# Mutating a minibinder against an LprI family protein

The binder covers a patch built from two helical stretches and neighbouring loops, where exposed hydrophobic side chains sit among polar and charged ones. The target is a lysozyme inhibitor LprI family protein from Photobacterium kishitanii, possibly just one domain of it.

Target: MSKVYLFFLLLICFKSIASNNPCDTENGGVIAGYNCVNNKIIIAEKKLDKSYKEALLRINDESPKLITEFNFAQKEWRKYKDAECDFIGKSATDSPWQGVQIKECQLNMILLRAKYIDSVYFG

Starting minibinder, 86 residues: SAIQAVQEQGDILLELLPIALRQKNKNASEEQKEAYKKQYNDISFNFLQKMSEVQQSKLSEEEKVKEYAKLVAQFKEQIAKFIKSN

Computed backbone of the complex, before any changes:
């Protein structure tokens, strides 16, 4: 790839690849970014709820006495998520994007938790 | 669009708030800086969350514009109080 083509790709990247971020709205500001991440959190929470409910069925079939411990673990995970993402927000500079960063942290943790629960062996 | 215009006003105010915080911090004690940072975070996060709740609501576009304008006006008042307080 020529140096000129790479340079034009970088210019296109400022507009096109920056907009490849799921919530990077080139024509939007902080409010649009915040709304976008919150909308994705709604979807991610539905995925987590489905994963969690399906896991409860597996636990009930294999080791029903462990349902209480699983529910306790999920409750503690939610506290951890809130504390971790609050820490991430407090570590950021005084930027109008701080709220978006907190929500991005929450989104990522919810998706990872759902993936983890889907893959965990209960038997 | 009318939604974009109101959101642009809100974005301008969001950029004003850290400037106000820096001004308040110029002669502030460490205890005051901590209190100001908490007020700053509470004001901005509450505003963003309320705007997002309106966006997610089932209100009509016209009703959403009205609610956004109300929230932006309230946010502007909160910033003014933050600037004037000690």
């Amino acid at each position: 790839m020529s140096k000129v083509y790479l340079f034009f790709l970088l210019l296109i990247c400022f507009k096109s690849i920056a907009s490849n971020n799921p919530c990077d709205t080139e024509n939007g500001g902080v409010i649009a970014g915040y709304n976008c991440v919150n909308n994705k959190i709604i979807i991610a929470e539905k995925k987590l709820d489905k994963s969690y409910k399906e896991a409860l069925l597996r636990i009930n079939d294999e080791s029903p006495k462990l349902i209480t411990e699983f529910n306790f673990a999920q409750k503690e995970w939610r506290k951890y998520k809130d504390a971790e993402c609050d820490f991430i927000g407090k570590s950021a500079t005084d930027s109008p994007w701080q709220g978006v960063q907190i929500k991005e942290c929450q989104l990522n943790m919810i998706l990872l938790r759902a993936k983890y629960i889907d893959s965990v062996y209960f038997g | 669009s009318a939604i974009q215009a109101v959101q642009e006003q809100g974005d301008i105010l969001l950029e004003l708030l850290p400037i106000a915080l820096r001004q308040k911090n110029k002669n502030a004690s460490e205890e005051q800086k901590e209190a100001y940072k908490k007020q700053y975070n509470d004001i901005s996060f509450n505003f963003l969350q309320k705007m997002s709740e309106v966006q997610q609501s089932k209100l009509s576009e016209e009703e959403k514009v009205k609610e956004y304008a109300k929230l932006v006006a309230q946010f502007k008042e909160q910033i003014a109080k933050f600037i004037k307080s000690n």

The binder meets this surface with its first two helices. All structures and effects on binding here come from computation, with nothing measured. Each step mutates the working design, the best so far, and is compared with it.

## Step 1: L14V, K37I and N41Y

The modelled interface deteriorates. Binder Val14 keeps target Val30 but trades Ile31 for Pro96, Ile37 replaces a salt bridge to target Asp94 with packing on Thr93, and Tyr41 rests on target Gln98. The new packing apparently fails to repay the losses, so the starting design stays.

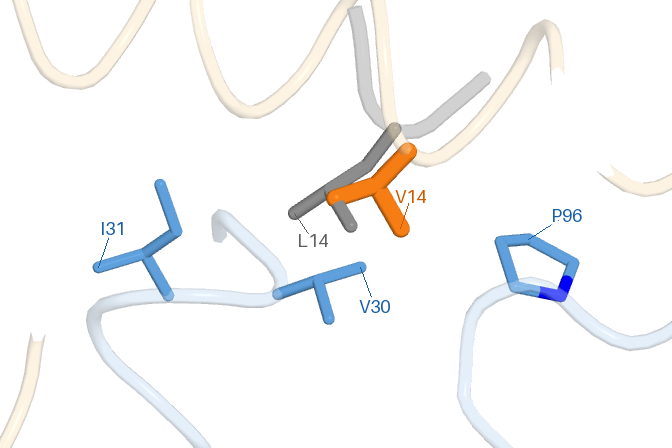
L14V near target Val30, Ile31 and Pro96, with the old side chain gray, the new one orange and target residues blue. Dashes in these pictures mark polar contacts in a single prediction; some don't hold up in repeat predictions, and the text doesn't count them.

## Step 2: L21P and Q56N

Predicted affinity decreases sharply, and the binder can no longer be placed reliably. Binder Leu21 had packed on target Asp94, while Gln56 reached target Asn39 and Ile42. A proline that disrupts helix 1 is the natural suspect, though untested alone. Both mutations are dropped.

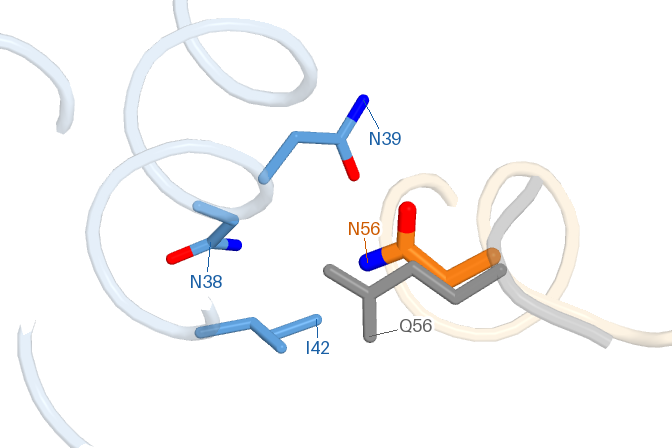
Q56N, laid onto the earlier pose, near target Asn38, Asn39 and Ile42.

## Step 3: P18A

The modelled interface holds level. Binder Pro18 only grazes target Asp94 and Pro96, and alanine grazes Pro96 alone. The salt bridge from binder Lys37 to Asp94 also disappears, suggesting it contributes little. Proline stays.

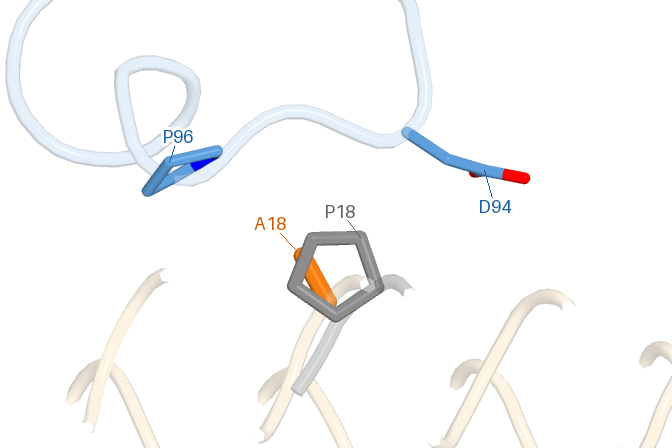
P18A beside target Asp94 and Pro96.

## Step 4: Y40K

Predicted affinity increases. Binder Tyr40 offered a hydrogen bond to the backbone of target Ser95; lysine instead forms a salt bridge with Asp94, taking over from binder Lys37, and hydrogen-bonds to Gln98. Binder Glu15 and Pro18 also settle against this loop. A flexible, positive donor seems well suited to these oxygen-rich surroundings, and Y40K enters the working design.

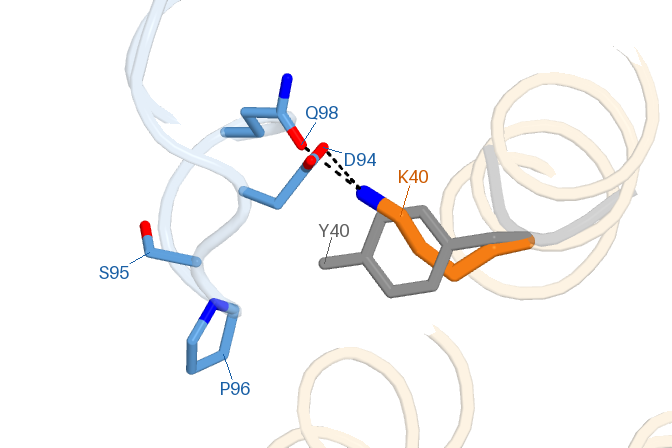
Y40K with target Asp94, Ser95, Pro96 and Gln98.

## Step 5: E15S, F45Q and M51G

The modelled interface deteriorates badly, leaving no trustworthy pose. Binder Glu15 had lain on target Pro96, Phe45 on Gln98, Gly99 and Ile102, and Met51 on Ile31. The replacements remove nonpolar surface across the site, and glycine may also loosen helix 2. None is kept.

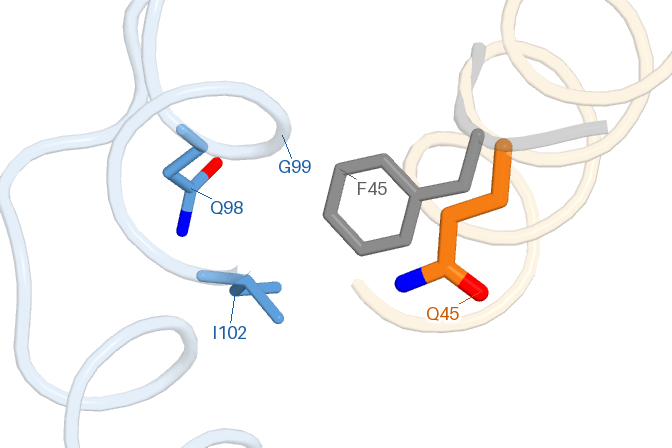
F45Q, laid onto the earlier pose, near target Gln98, Gly99 and Ile102.

## Step 6: N41S and Q49E

With this pair, predicted affinity increases. Binder Ser41 hydrogen-bonds to target Gln98, which asparagine hardly reached. Glu49 retains glutamine's hydrogen bond to target Tyr34, packs against it and adds a salt bridge to Lys103. Meanwhile binder Lys40 exchanges its salt bridge for hydrogen bonds to the backbone of target Thr93 and Ser95. Either mutation could drive the gain, and both are carried forward.

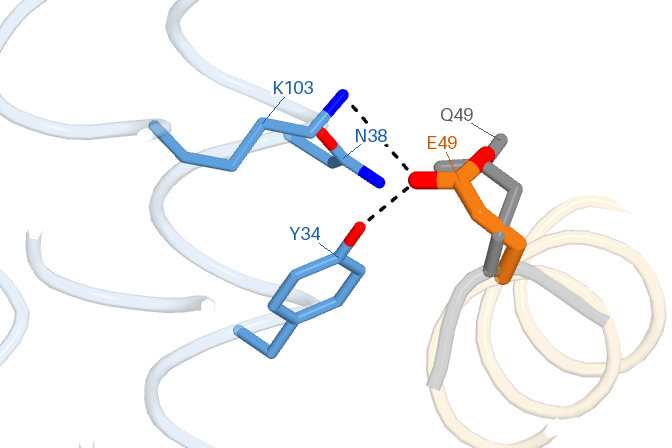
Q49E with target Tyr34, Asn38 and Lys103.

## Step 7: L21A, F45Y and Q55L

Here predicted affinity decreases steeply. Binder Ala21 loses leucine's faint contact with the target loop, while Tyr45 keeps target Gly99 and Ile102 and adds Tyr34. Leu55 cannot make glutamine's hydrogen bond to target Asn39 and only brushes Asn35. The losses at 21 and 55 may matter, but blame cannot be apportioned. All are discarded.

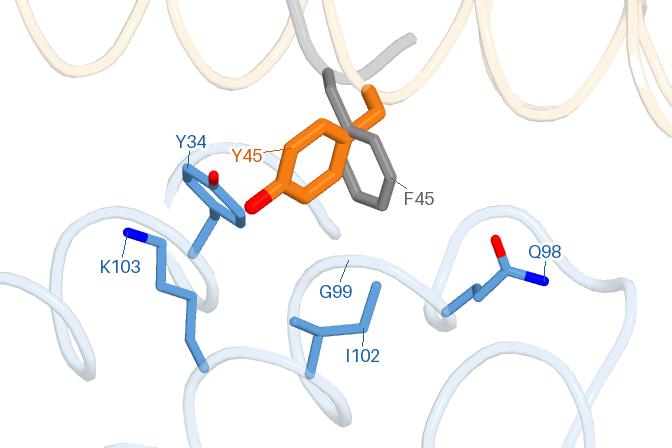
F45Y among target Tyr34, Gln98, Gly99, Ile102 and Lys103.

## Step 8: L21E, K37R and M51F

The modelled interface deteriorates. Binder Glu21 puts a negative charge close to target Asp94, a plausible source of repulsion. Arg37 loses lysine's packing on target Thr93, whereas Phe51 meets target Ile31 as methionine did. The working design stands.

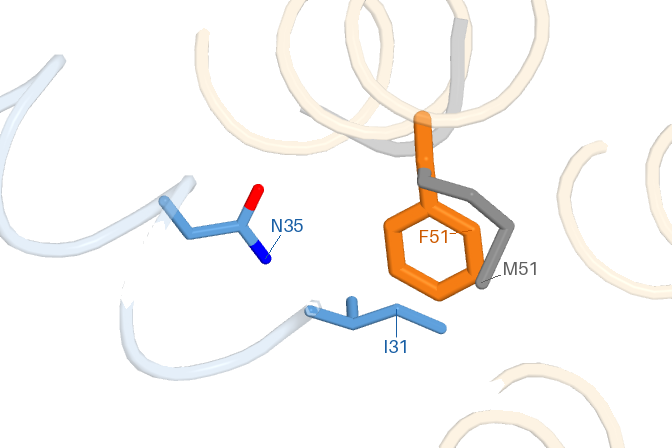
M51F beside target Ile31 and Asn35.

## Step 9: Q7V

Predicted affinity is essentially unchanged. Glutamine and valine at binder position 7 both pack on target Ile31, so the amide appears dispensable. With nothing gained, glutamine remains.

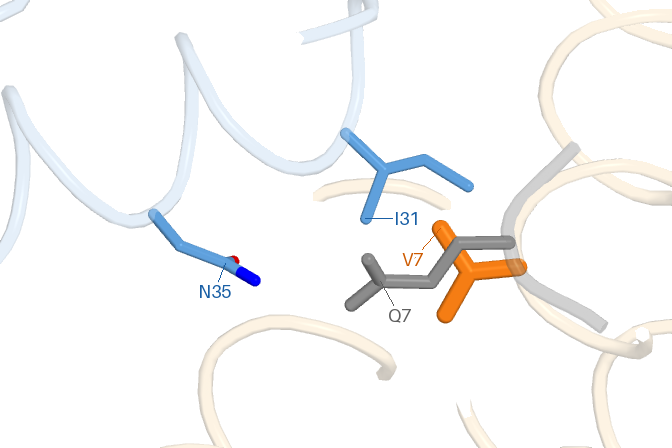
Q7V near target Ile31 and Asn35.

## Step 10: S52N and Q55L

This pair makes the modelled interface deteriorate. Binder Asn52 packs on target Tyr34, Asn35 and Asn38 but lacks serine's hydrogen bond to Asn38. Leu55 still touches target Asn35 but gives up the bond to Asn39. Packing seems a poor substitute for hydrogen bonds among these amides, and neither mutation is retained.

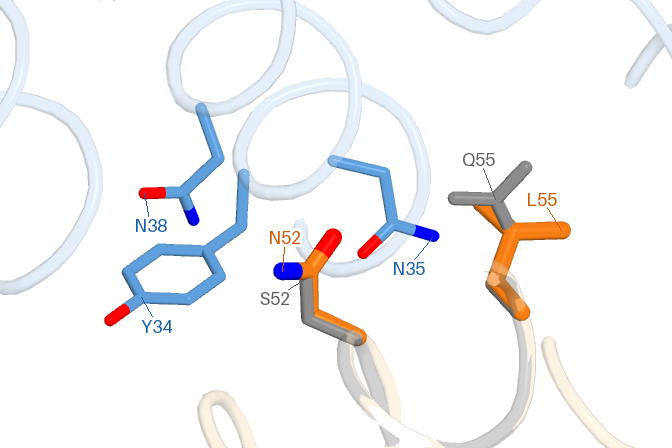
S52N and Q55L near target Tyr34, Asn35 and Asn38, with the old binder laid onto the new pose.

## Step 11: S41A and F45A

Predicted affinity decreases. Without its hydroxyl, binder position 41 cannot hydrogen-bond to target Gln98, and without its ring, position 45 no longer reaches target Gly99 and Ile102. Either loss could account for the result. Serine and phenylalanine stay.

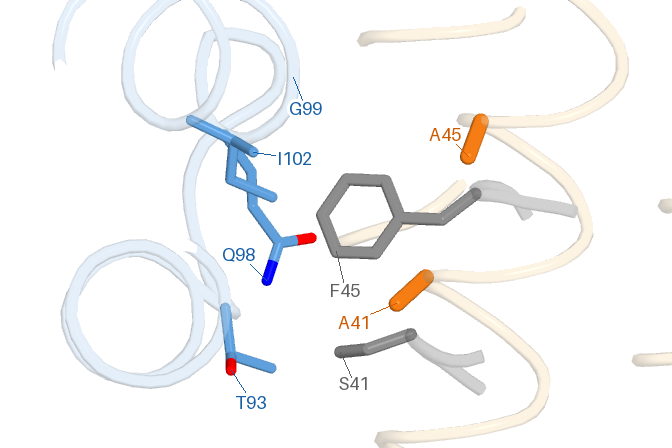
F45A and S41A with target Thr93, Gln98, Gly99 and Ile102.

## Step 12: G10L, K40H and F45A

The modelled interface deteriorates severely, and the binder's placement becomes uncertain. Leucine adds bulk where binder Gly10 just skimmed target Ile31. Histidine probably lacks the reach of binder Lys40 to target Thr93, Ser95 and Gln98, and the ring at 45 is gone again. These remain guesses, and the set is dropped.

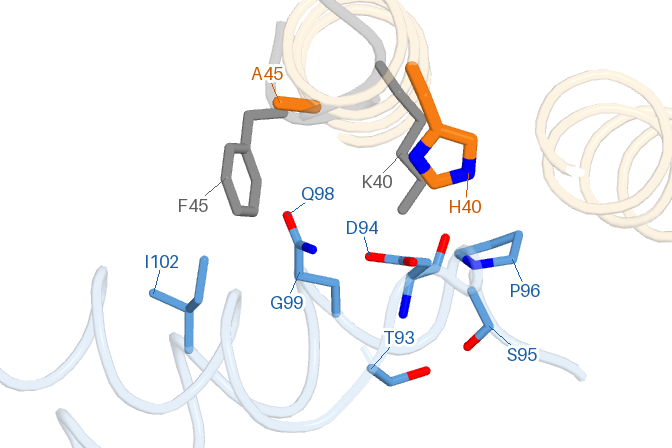
K40H and F45A near target residues Thr93 through Pro96, Gln98, Gly99 and Ile102.

## Step 13: F45Y

On its own, this mutation leaves predicted affinity about the same. The binder's ring shifts from target Gly99 and Ile102 to Tyr34 and Lys103. Either aromatic residue seems acceptable, which suggests that step 7 suffered from its other mutations or from the combination. Phenylalanine is retained.

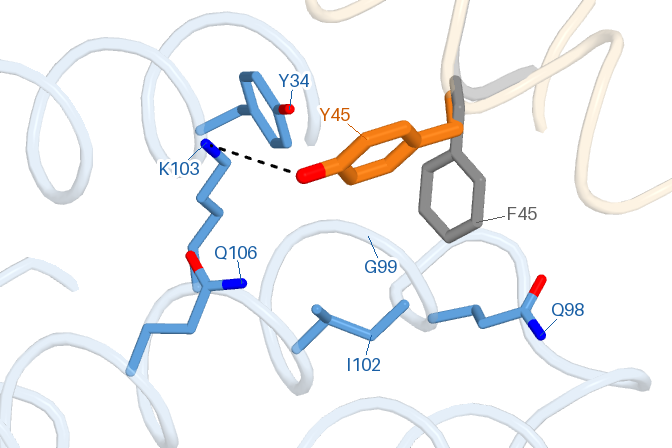
F45Y with target Tyr34, Gln98, Gly99, Ile102, Lys103 and Gln106.

## Step 14: D11E and M51I

A decrease in predicted affinity follows. Binder Glu11 preserves aspartate's hydrogen bonds to the backbone of target Val30 and Ile31, and adds packing on Val30. Branched Ile51 only grazes target Ile31, where methionine packed. That is the visible loss, although the longer acid may carry its own cost. Neither is kept.

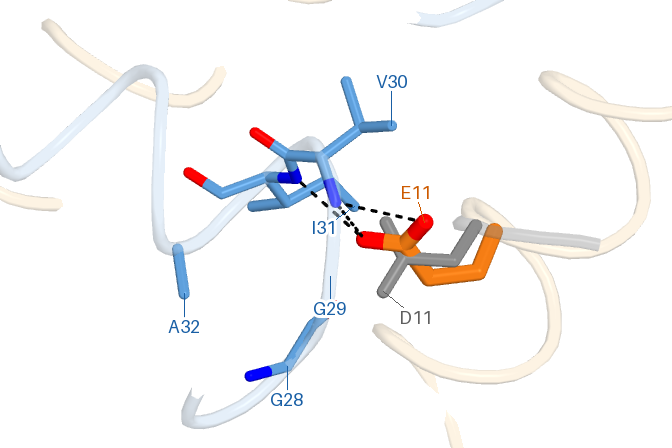
D11E beside target Gly28, Gly29, Val30, Ile31 and Ala32.

## Step 15: L21I and F45V

The modelled interface deteriorates. Binder position 21 stays marginal, but Val45 loses target Gly99 and Ile102 and scarcely reaches Tyr34. Binder Pro18 also slips off target Pro96. Valine may be too small to replace a ring, and both new residues are poorer helix formers. The working design is unchanged.

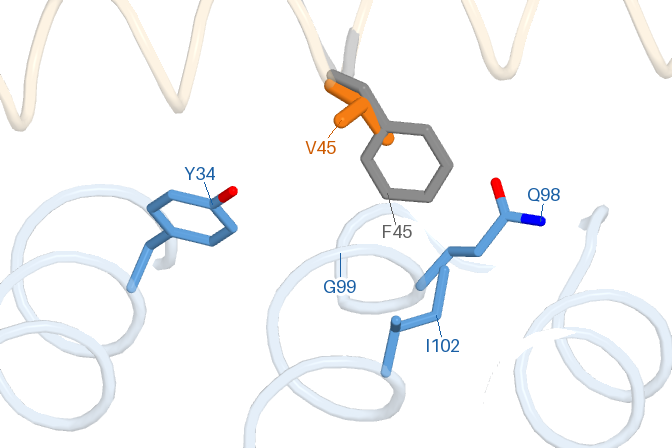
F45V near target Tyr34, Gln98, Gly99 and Ile102.

## Step 16: S41M and E49S

Predicted affinity decreases with these two. Binder Met41 packs on target Lys90, Gln98 and Ile102 but forfeits the hydrogen bond to Gln98. Ser49 still bonds to target Tyr34, without glutamate's packing or its salt bridge to Lys103. The polar contacts from step 6 appear to be worth more than the added bulk, so both mutations are discarded.

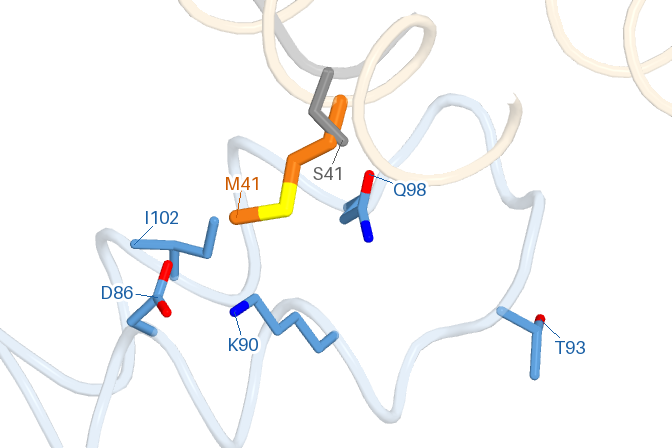
S41M among target Asp86, Lys90, Thr93, Gln98 and Ile102.

## Step 17: P18A, S52N and Q56T

The modelled interface improves. Binder Ala18 packs on target Ser95 and Pro96, and nearby binder Arg22 gains a hydrogen bond to the backbone of target Asp94. Asn52 trades serine's bond to target Asn38 for one to Asn35, which it lacked beside Leu55 in step 10. Thr56 loses glutamine's bond to target Asn39 and makes no lasting contact. P18A alone was neutral earlier and the others are never isolated, so the credit goes to the set, which is kept.

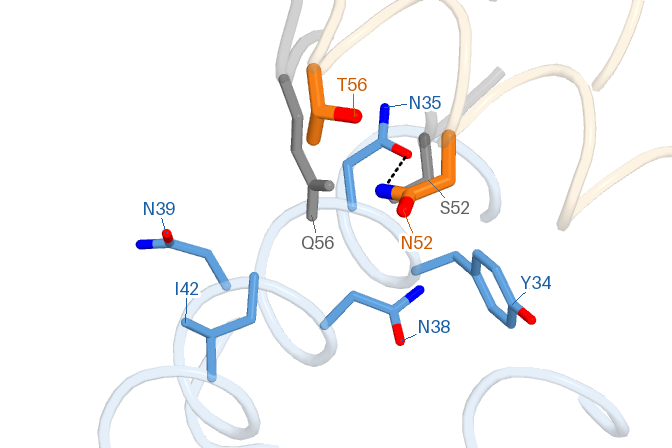
S52N and Q56T with target Tyr34, Asn35, Asn38, Asn39 and Ile42.

## The final design

The best design carries P18A, Y40K, N41S, Q49E, S52N and Q56T. Its interface is confidently modelled, and its predicted affinity is far above that of the start.

Final sequence: SAIQAVQEQGDILLELLAIALRQKNKNASEEQKEAYKKQKSDISFNFLEKMNEVQTSKLSEEEKVKEYAKLVAQFKEQIAKFIKSN

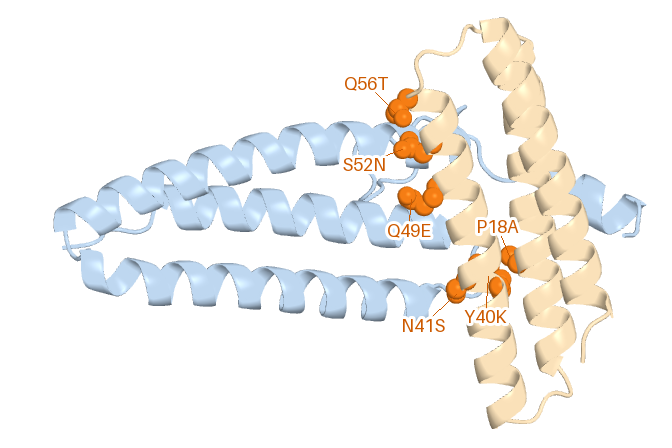
The final complex, with the target pale blue, the binder pale orange and the side chains that differ from the start as orange spheres.

## What this target wants

The predictions favor a nonpolar cover for target Val30, Ile31 and Tyr34, supplied by binder Leu14, Phe47, Leu48 and Met51, with binder Asp11 bonding to the adjoining backbone. Binder position 45 does best with an aromatic ring, while position 7 accepts glutamine or valine.

Around that core, they favor matched polar groups. Lysine at binder position 40, facing the target's Thr93 to Ser95 loop and Gln98, is the only gain traced to a single mutation. Combined changes support a small hydrogen-bonding residue at 41 for target Gln98, glutamate at 49 for target Tyr34 and Lys103, and polar residues at 52 and 55 along the target's asparagines.

The cautions all come from grouped mutations. The predictions argue against new proline or glycine within the binder's helices, an acid at 21 beside target Asp94, a small side chain at 45, and trading hydrogen bonds for hydrophobic bulk at 41 or 55.